Fitting a nanobody to a lysine-rich helical face of a Myb/SANT-like protein

The chemical problem at this site was a mixed surface: leucine, alanine and threonine lay among lysines, with a loop offering backbone hydrogen bonds. Lysine complicates matters because its tip is charged while its stem is greasy, so either an acid or a hydrocarbon can partner it. The target was a Myb/SANT-like domain-containing protein from Rosoideae incertae sedis. All structures and binding effects here were predicted by computer, and none were measured.

Target sequence: MLLSLTFSLFVLVIMEARKRIDKKQKGLTQGDDGGKYLQWNLEMDRSLADILRSEIKSGRKSDGGWKTTAFTSAALKMSAKYNIIVLKDNVKNHLKGWKKTYTAVADI

Starting nanobody: QVQLVESGGGSVQAGGSLRLSCAASGYTNNNYLIAWFRQAPGKGDERVAVILRSDGITNYADSVKGRFTISQDNAKNTVYLQMNSLKPEDTALYYCASFGYTPDDDPYENWGQGTQVTVSS

The two are predicted to dock like this:
């Protein structure tokens, strides 16, 4: 319950920051061609946020962090929703990026 | 121990319909994807439809959207591909595959052997 509200506020900050970054983003060719990076857009970010909010309500996140099954569940749901391959590590790594963005914005 | 068996292929004239079945056995839960692929002569594999069995989330390739429908019957552990308004370019070997994670969070994939669909003009 409280984790869901805290996560929703976190997501609002991330979505606002992503809108600014996406407006400024030019095509990236070098660092992301390592063959394992999934390209995320704002619509996919919204979908992942909705999925993770549902995982919180199902008890797959605590104050200590996410259960691994939340990442595998999210990966399968994203893969089906977009007819692409989304691995659990794609989800986990993307969330790490959200945390870095949040920290950078909060320091301002 | 897990197995996927396709059935329902055959020959049909253009404009006709077929329903393919993908019978799944040996799975302990529904937390996995089933996808239908097709391989036409001289072409690579195309993922034409996908379903997440646990939630019923589906998607389709643009080439079949509006004509093909993926569905499931959980009581029979079977996923279906209803193919309507068939065209000669739908002629292919159709096969299903499963994608999921083991209890140790290792990814797995399993493939069926396929069923031939031939659409004549």
């Amino acid at each position: 319950m409280l984790l869901s509200l805290t996560f929703s506020l976190f997501v609002l900050v991330i979505m606002e920051a992503r809108k600014r970054i996406d407006k400024k983003q030019k095509g990236l060719t070098q660092g992301d061609d390592g063959g394992k990076y999934l390209q995320w857009n704002l619509e996919m970010d919204r979908s992942l946020a909705d999925i993770l909010r549902s995982e919180i309500k199902s008890g797959r996140k605590s104050d200590g962090g996410w259960k691994t099954t939340a990442f595998t569940s999210a990966a399968l749901k994203m893969s089906a929703k977009y007819n692409i391959i989304v691995l659990k590590d794609n989800v986990k790594n993307h969330l790490k990026g959200w945390k870095k963005t949040y920290t950078a914005v909060a320091d301002i | 121990q897990v197995q996927l068996v396709e059935s329902g292929g055959g020959s049909v004239q253009a404009g006709g319909s077929l329903r393919l079945s993908c019978a799944a056995s040996g799975y302990t839960n529904n937390n996995y994807l089933i996808a239908w692929f097709r391989q036409a002569p001289g072409k690579g594999d195309e993922r034409v439809a996908v379903i997440l069995r646990s939630d019923g989330i589906t998607n389709y390739a643009d080439s079949v959207k509006g004509r093909f429908t993926i569905s499931q019957d959980n009581a029979k552990n079977t996923v279906y591909l209803q193919m309507n308004s068939l065209k000669p370019e739908d002629t292919a070997l159709y096969y299903c595959a499963s994608f999921g994670y083991t209890p140790d969070d290792d990814p797995y994939e399993n493939w069926g052997q396929g069923t031939q669909v031939t659409v004549s003009s």

Numbering runs sequentially along each chain, without an antibody scheme.

The first mutant carried L52Q in CDR2, where the binder's Leu52 packed against the target's Leu76 and Lys77. Predicted affinity was lower, and no reliable pose emerged. Glutamine probably made a poor partner because it brought a polar amide to a hydrocarbon surface.

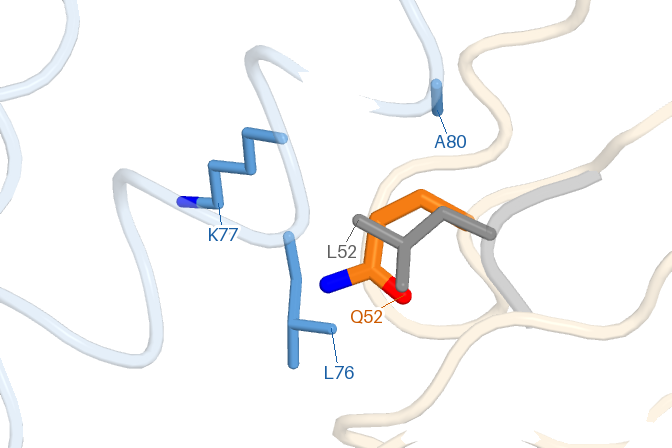
L52Q beside target Leu76, Lys77 and Ala80, with the old side chain gray, the new one orange and target residues blue. These views use one predicted model apiece and draw its polar contacts as dashes; the text goes by what most predictions agree on, which may be fewer bonds.

Next came L33M with D105I. Leu33 in CDR1 rested on target Leu76 and Ala80, while Asp105 in CDR3 lay against target Thr68 and Thr72 and made a backbone hydrogen bond to Lys88. The calculation disfavored the pair and could not place the binder confidently. Methionine may have fitted less snugly, or isoleucine may have suited the polar threonines poorly.

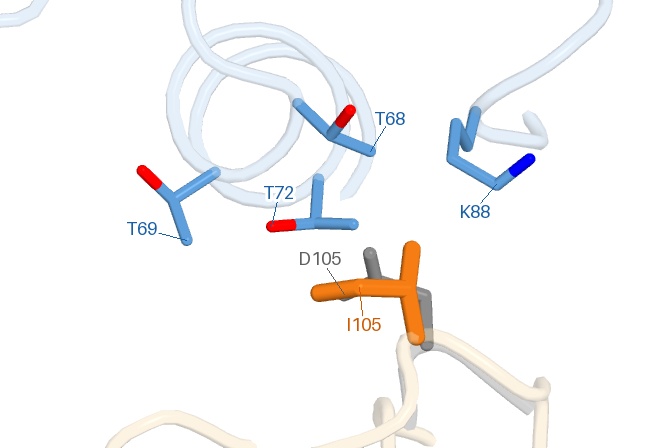
D105I with target Thr68, Thr69, Thr72 and Lys88.

Another mutant combined L33I, N59K and G100P. Besides Leu33, this replaced Asn59 in CDR2, which hydrogen-bonded to the backbone of target Lys81 and packed on Asn83, and Gly100 in CDR3, which grazed target Leu76. Predicted binding was reduced, with the pose left uncertain. Altered branching, a positive charge near a target lysine and a stiffened loop were all plausible causes.

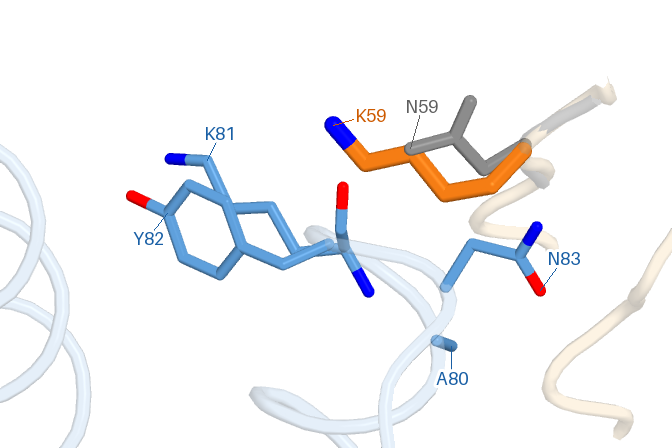
N59K laid onto the earlier pose, near target Lys81 and Asn83.

L52F and I57L changed the neighboring CDR2 residues that together covered target Leu76, Lys77, Ala80 and Lys81. This mutant was disfavored by the calculation and gave no dependable complex. Both replacements were hydrophobic, which suggested that shape mattered here as well as greasiness.

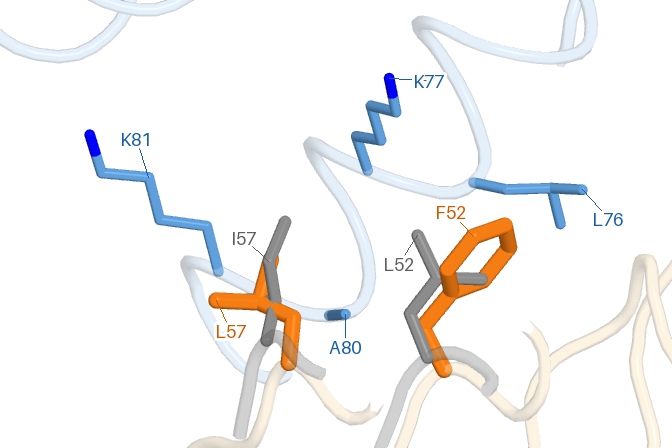
L52F and I57L with target Leu76, Lys77, Ala80 and Lys81.

D105E and E109R were then made in CDR3. Asp105 sat by the target's threonines and Lys88, whereas Glu109 had no lasting contact. Predicted affinity was higher, and both substitutions entered the best design so far. Glu105 kept the old contacts, adding a hydrogen bond to Thr68 and a salt bridge to Lys88. Arg109 brushed target Ile85, and the binder's framework Arg47 gained a backbone hydrogen bond to target Asn83. Glutamate's longer reach may have helped, though neither substitution was tested alone.

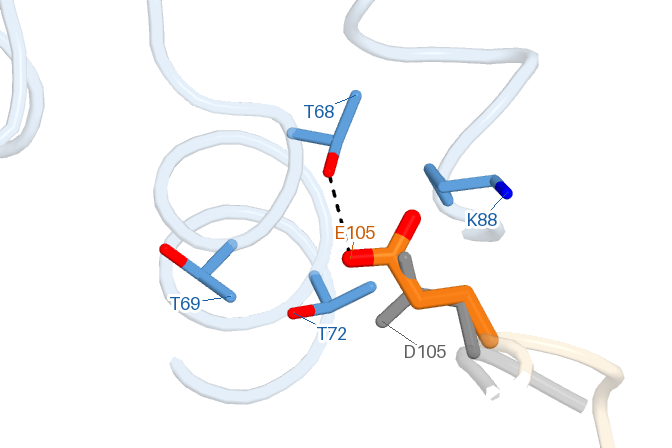
D105E with target Thr68, Thr69, Thr72 and Lys88.

D104G removed a CDR3 side chain that had no steady contact with the target. Predicted binding was reduced. Gly104 made no steady contact either, but the binder's Arg47 lost hydrogen bonds to target Asn83, while its Leu33 picked up target Ser79. The effect seemed indirect, perhaps a looser loop shifting how the binder sat.

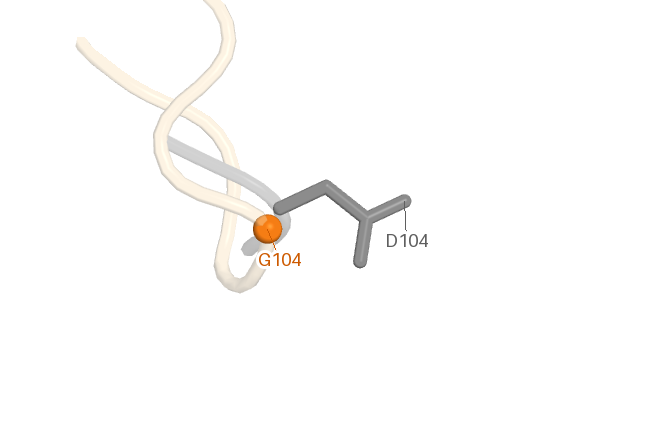
D104G, with no target residue close enough to be drawn.

The next mutant paired Y101N with R109N. Tyr101 in CDR3 packed on target Thr72, Leu76 and Lys88 and hydrogen-bonded to the Lys88 backbone, while Arg109 only skimmed Ile85. Predicted affinity was much lower, and no convincing pose was found. Loss of the broad aromatic ring was the likelier cause, given how little Arg109 had touched.

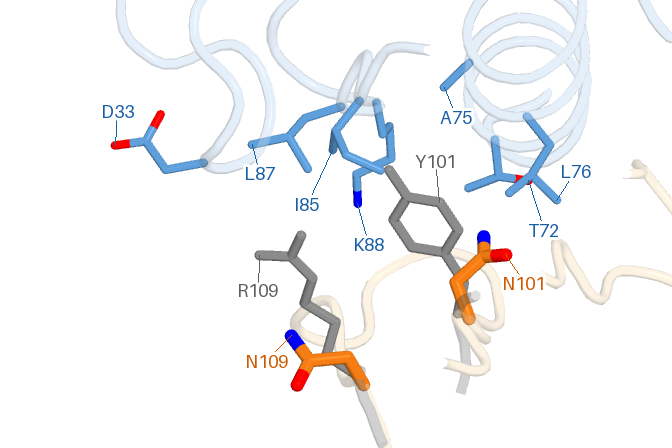
Y101N and R109N laid onto the earlier pose, with target Thr72, Leu76, Ile85 and Lys88.

V50F replaced a CDR2 valine seated against target Ala80 and Asn83. The calculation strongly disfavored it and failed to settle on a binding mode. Alanine leaves a partner very close to the helix backbone, so there was probably no room for a phenyl ring.

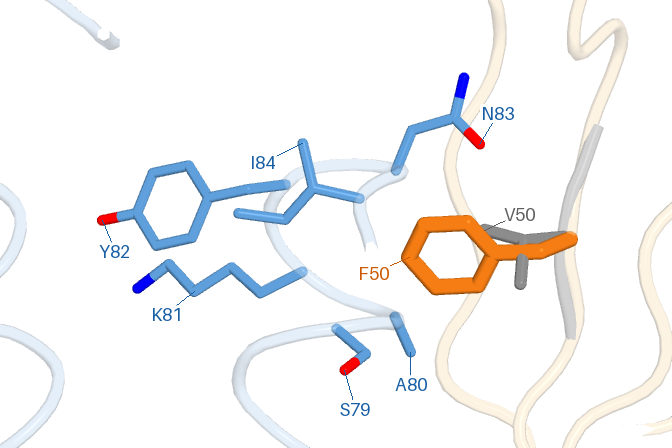
V50F laid onto the earlier pose, against target Ser79 through Ile84.

T58S took a methyl group from a CDR2 residue that just reached target Ala80. Predicted binding improved, and Ser58 joined the best design so far. Serine touched Ala80 just as lightly, and the salt bridge from binder Asp55 to target Lys77 disappeared. The contacts did not explain the gain.

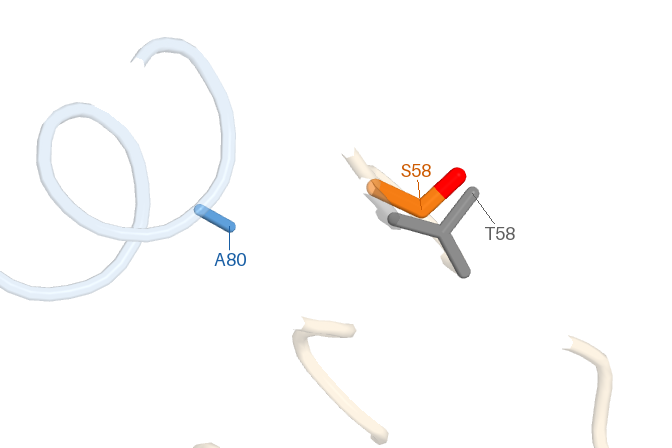
T58S near target Ala80.

F99Y, G100A and E105G were introduced together in CDR3. Phe99 lightly touched target Leu76 and Ile85, Gly100 grazed Leu76, and Glu105 bonded to Thr68 and Lys88 while packing on the threonines. Predicted binding was essentially unchanged, so none was kept. Tyr99 packed on Ile85, Ala100 had no steady contact, and Gly105 made a backbone hydrogen bond to Lys88. Either the glutamate's interactions were worth little, or the other changes made up for them.

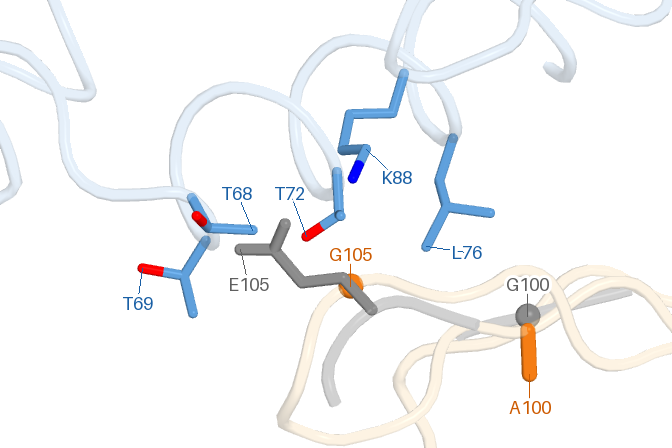
E105G and G100A with target Thr68, Thr72, Leu76 and Lys88.

S58R put a long, charged side chain where serine had marginal contact with target Ala80. Predicted affinity stayed about level, and serine was retained. Arginine also only skimmed Ala80, suggesting that its side chain pointed largely into solvent.

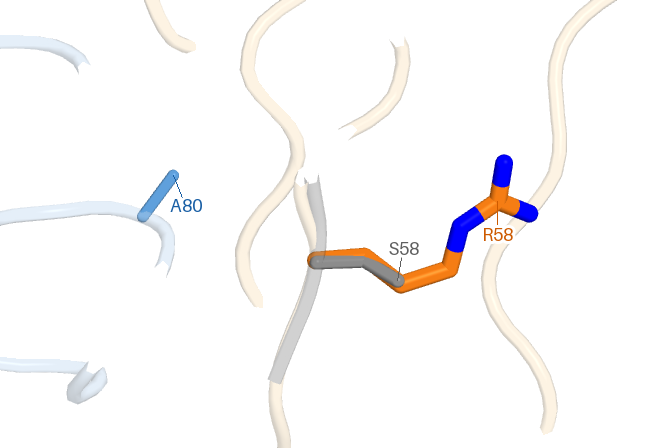
S58R near target Ala80.

I57R, S58V and G100F followed. Ile57 lay across target Lys77, Ala80 and Lys81, while Ser58 and Gly100 sat at the fringes of Ala80 and Leu76. Predicted binding fell sharply, leaving no trustworthy pose. Arginine between target lysines was the obvious suspect, since it traded close packing for likely repulsion, but the other substitutions could have contributed.

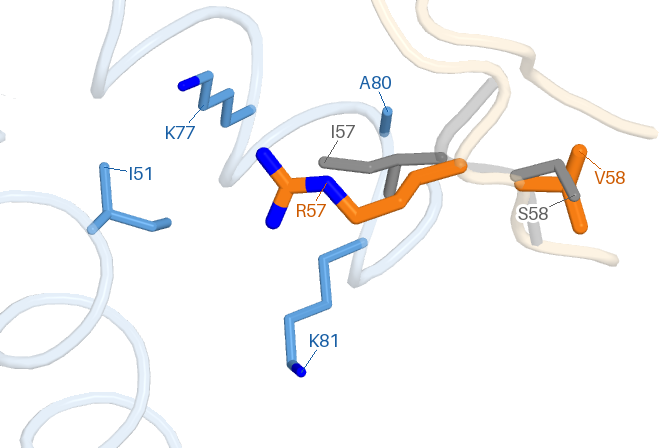
I57R and S58V laid onto the earlier pose, with target Lys77, Ala80 and Lys81 among the residues drawn.

L52S shortened the side chain covering target Leu76 and Lys77. Predicted affinity was far lower. The binder adopted a different pose, in which Ser52 merely brushed target Thr72. Together with L52Q, this suggested that leucine's nonpolar packing helped hold the original orientation.

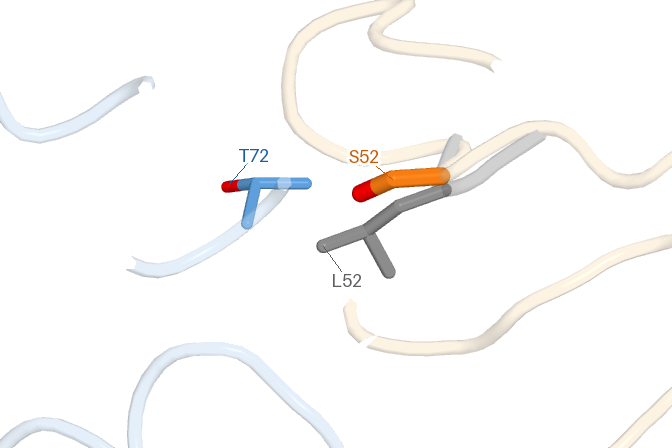
L52S near target Thr72, with the old binder laid onto the new pose.

L52Y, I57Q and Y101V altered residues that collectively packed along the target from Thr72 to Lys81 and on Lys88. The combination was heavily disfavored by the calculation, and its placement was unresolved. A bulkier residue at 52, a polar one at 57 and a smaller one at 101 could each have spoiled the fit.

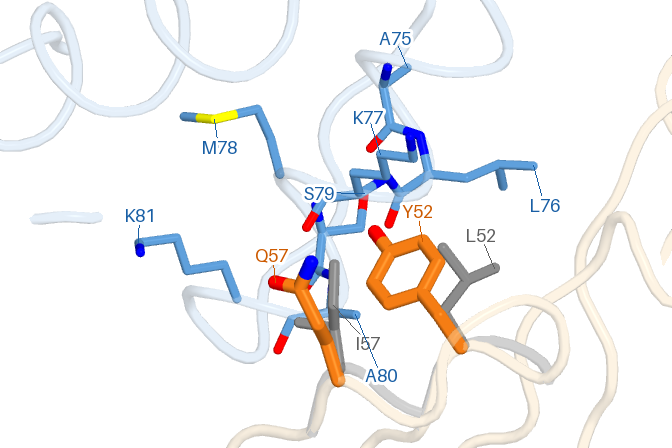
L52Y and I57Q laid onto the earlier pose, along target Ala75 through Lys81.

Y101F with E105S removed the hydroxyl of the tyrosine lying on target Thr72, Leu76 and Lys88, and the acid that bonded to Thr68 and Lys88. Predicted binding held roughly steady, and the pair was not carried forward. Phe101 lost the hydrogen bond but kept the packing and added target Ala75. Ser105 packed on Lys88 and made a backbone hydrogen bond to it. The ring at 101 therefore seemed more important than its hydroxyl.

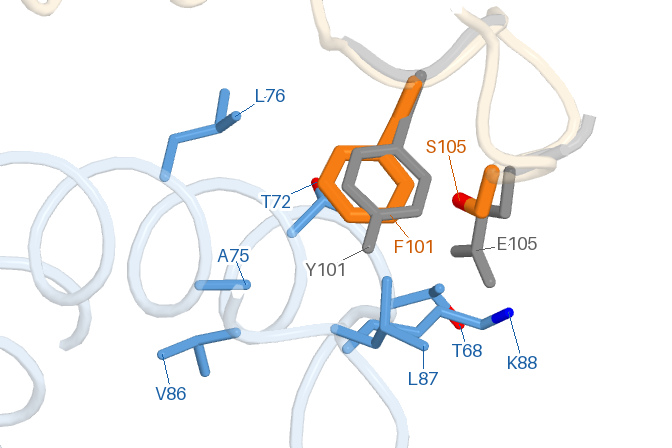
Y101F and E105S with target Thr68, Thr72, Ala75, Leu76 and Lys88.

D55E, G100R and E105G made up the next mutant. Asp55 in CDR2 by now only grazed target Lys77, Gly100 grazed Leu76, and Glu105 engaged Thr68, Thr72 and Lys88. The calculation favored this mutant, and all three substitutions were kept. Glu55 packed on Lys77, Arg100 had no steady contact, and Gly105 touched its old partners only faintly. Meanwhile, the binder's Phe99 settled onto target Leu76 and Leu87. A rearranged CDR3 with better nonpolar packing may have been responsible, or the longer side chain at 55, but no substitution could be credited individually.

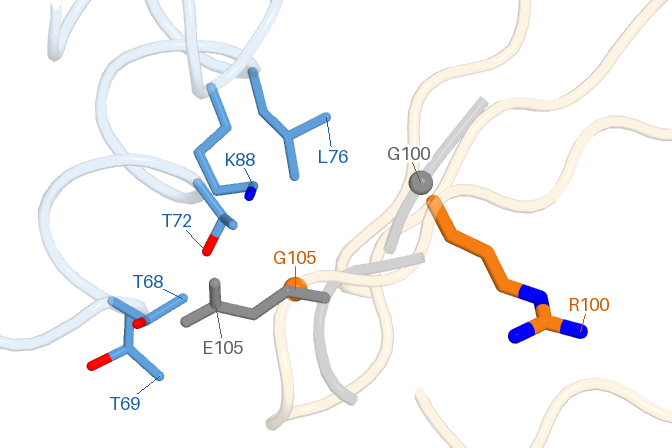
E105G and G100R with target Thr68, Thr72, Leu76 and Lys88.

That mutant was the best overall, differing from the start by D55E, T58S, G100R, D105G and E109R. Its predicted affinity was much higher than the starting nanobody's, although the modelled interface was only moderately confident.

Final nanobody: QVQLVESGGGSVQAGGSLRLSCAASGYTNNNYLIAWFRQAPGKGDERVAVILRSEGISNYADSVKGRFTISQDNAKNTVYLQMNSLKPEDTALYYCASFRYTPDGDPYRNWGQGTQVTVSS

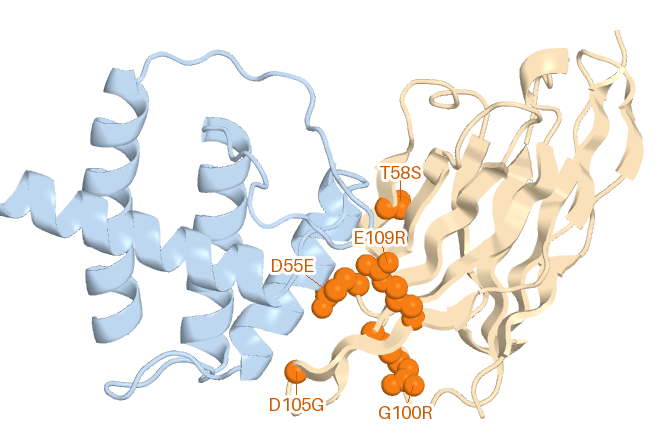
The whole final complex, with the target pale blue, the binder pale orange and side chains that differ from the start as orange spheres.

For this target, the predictions favored close nonpolar packing over its Leu76, Ala80 and the stems of Lys77 and Lys81. On the binder, that meant leucine at 52, a compact valine at 50, and retaining Leu33 and Ile57, although those two were only changed in combinations. Beside them, the favored design had Phe99 on target Leu76 and Leu87, and an aromatic ring at 101 over Thr72, Leu76 and Lys88. Binder Arg47 and Asn59 supplied hydrogen bonds to target Asn83 and the Lys81 backbone. Positions 58, 100 and 105 accepted quite different side chains, and the best design needed no salt bridge to the lysines. The predictions argued against polar residues at 52, a bulky ring at 50 and glycine at 104, and, less directly, against losing the ring at 101 or putting positive charge at 57 or 59.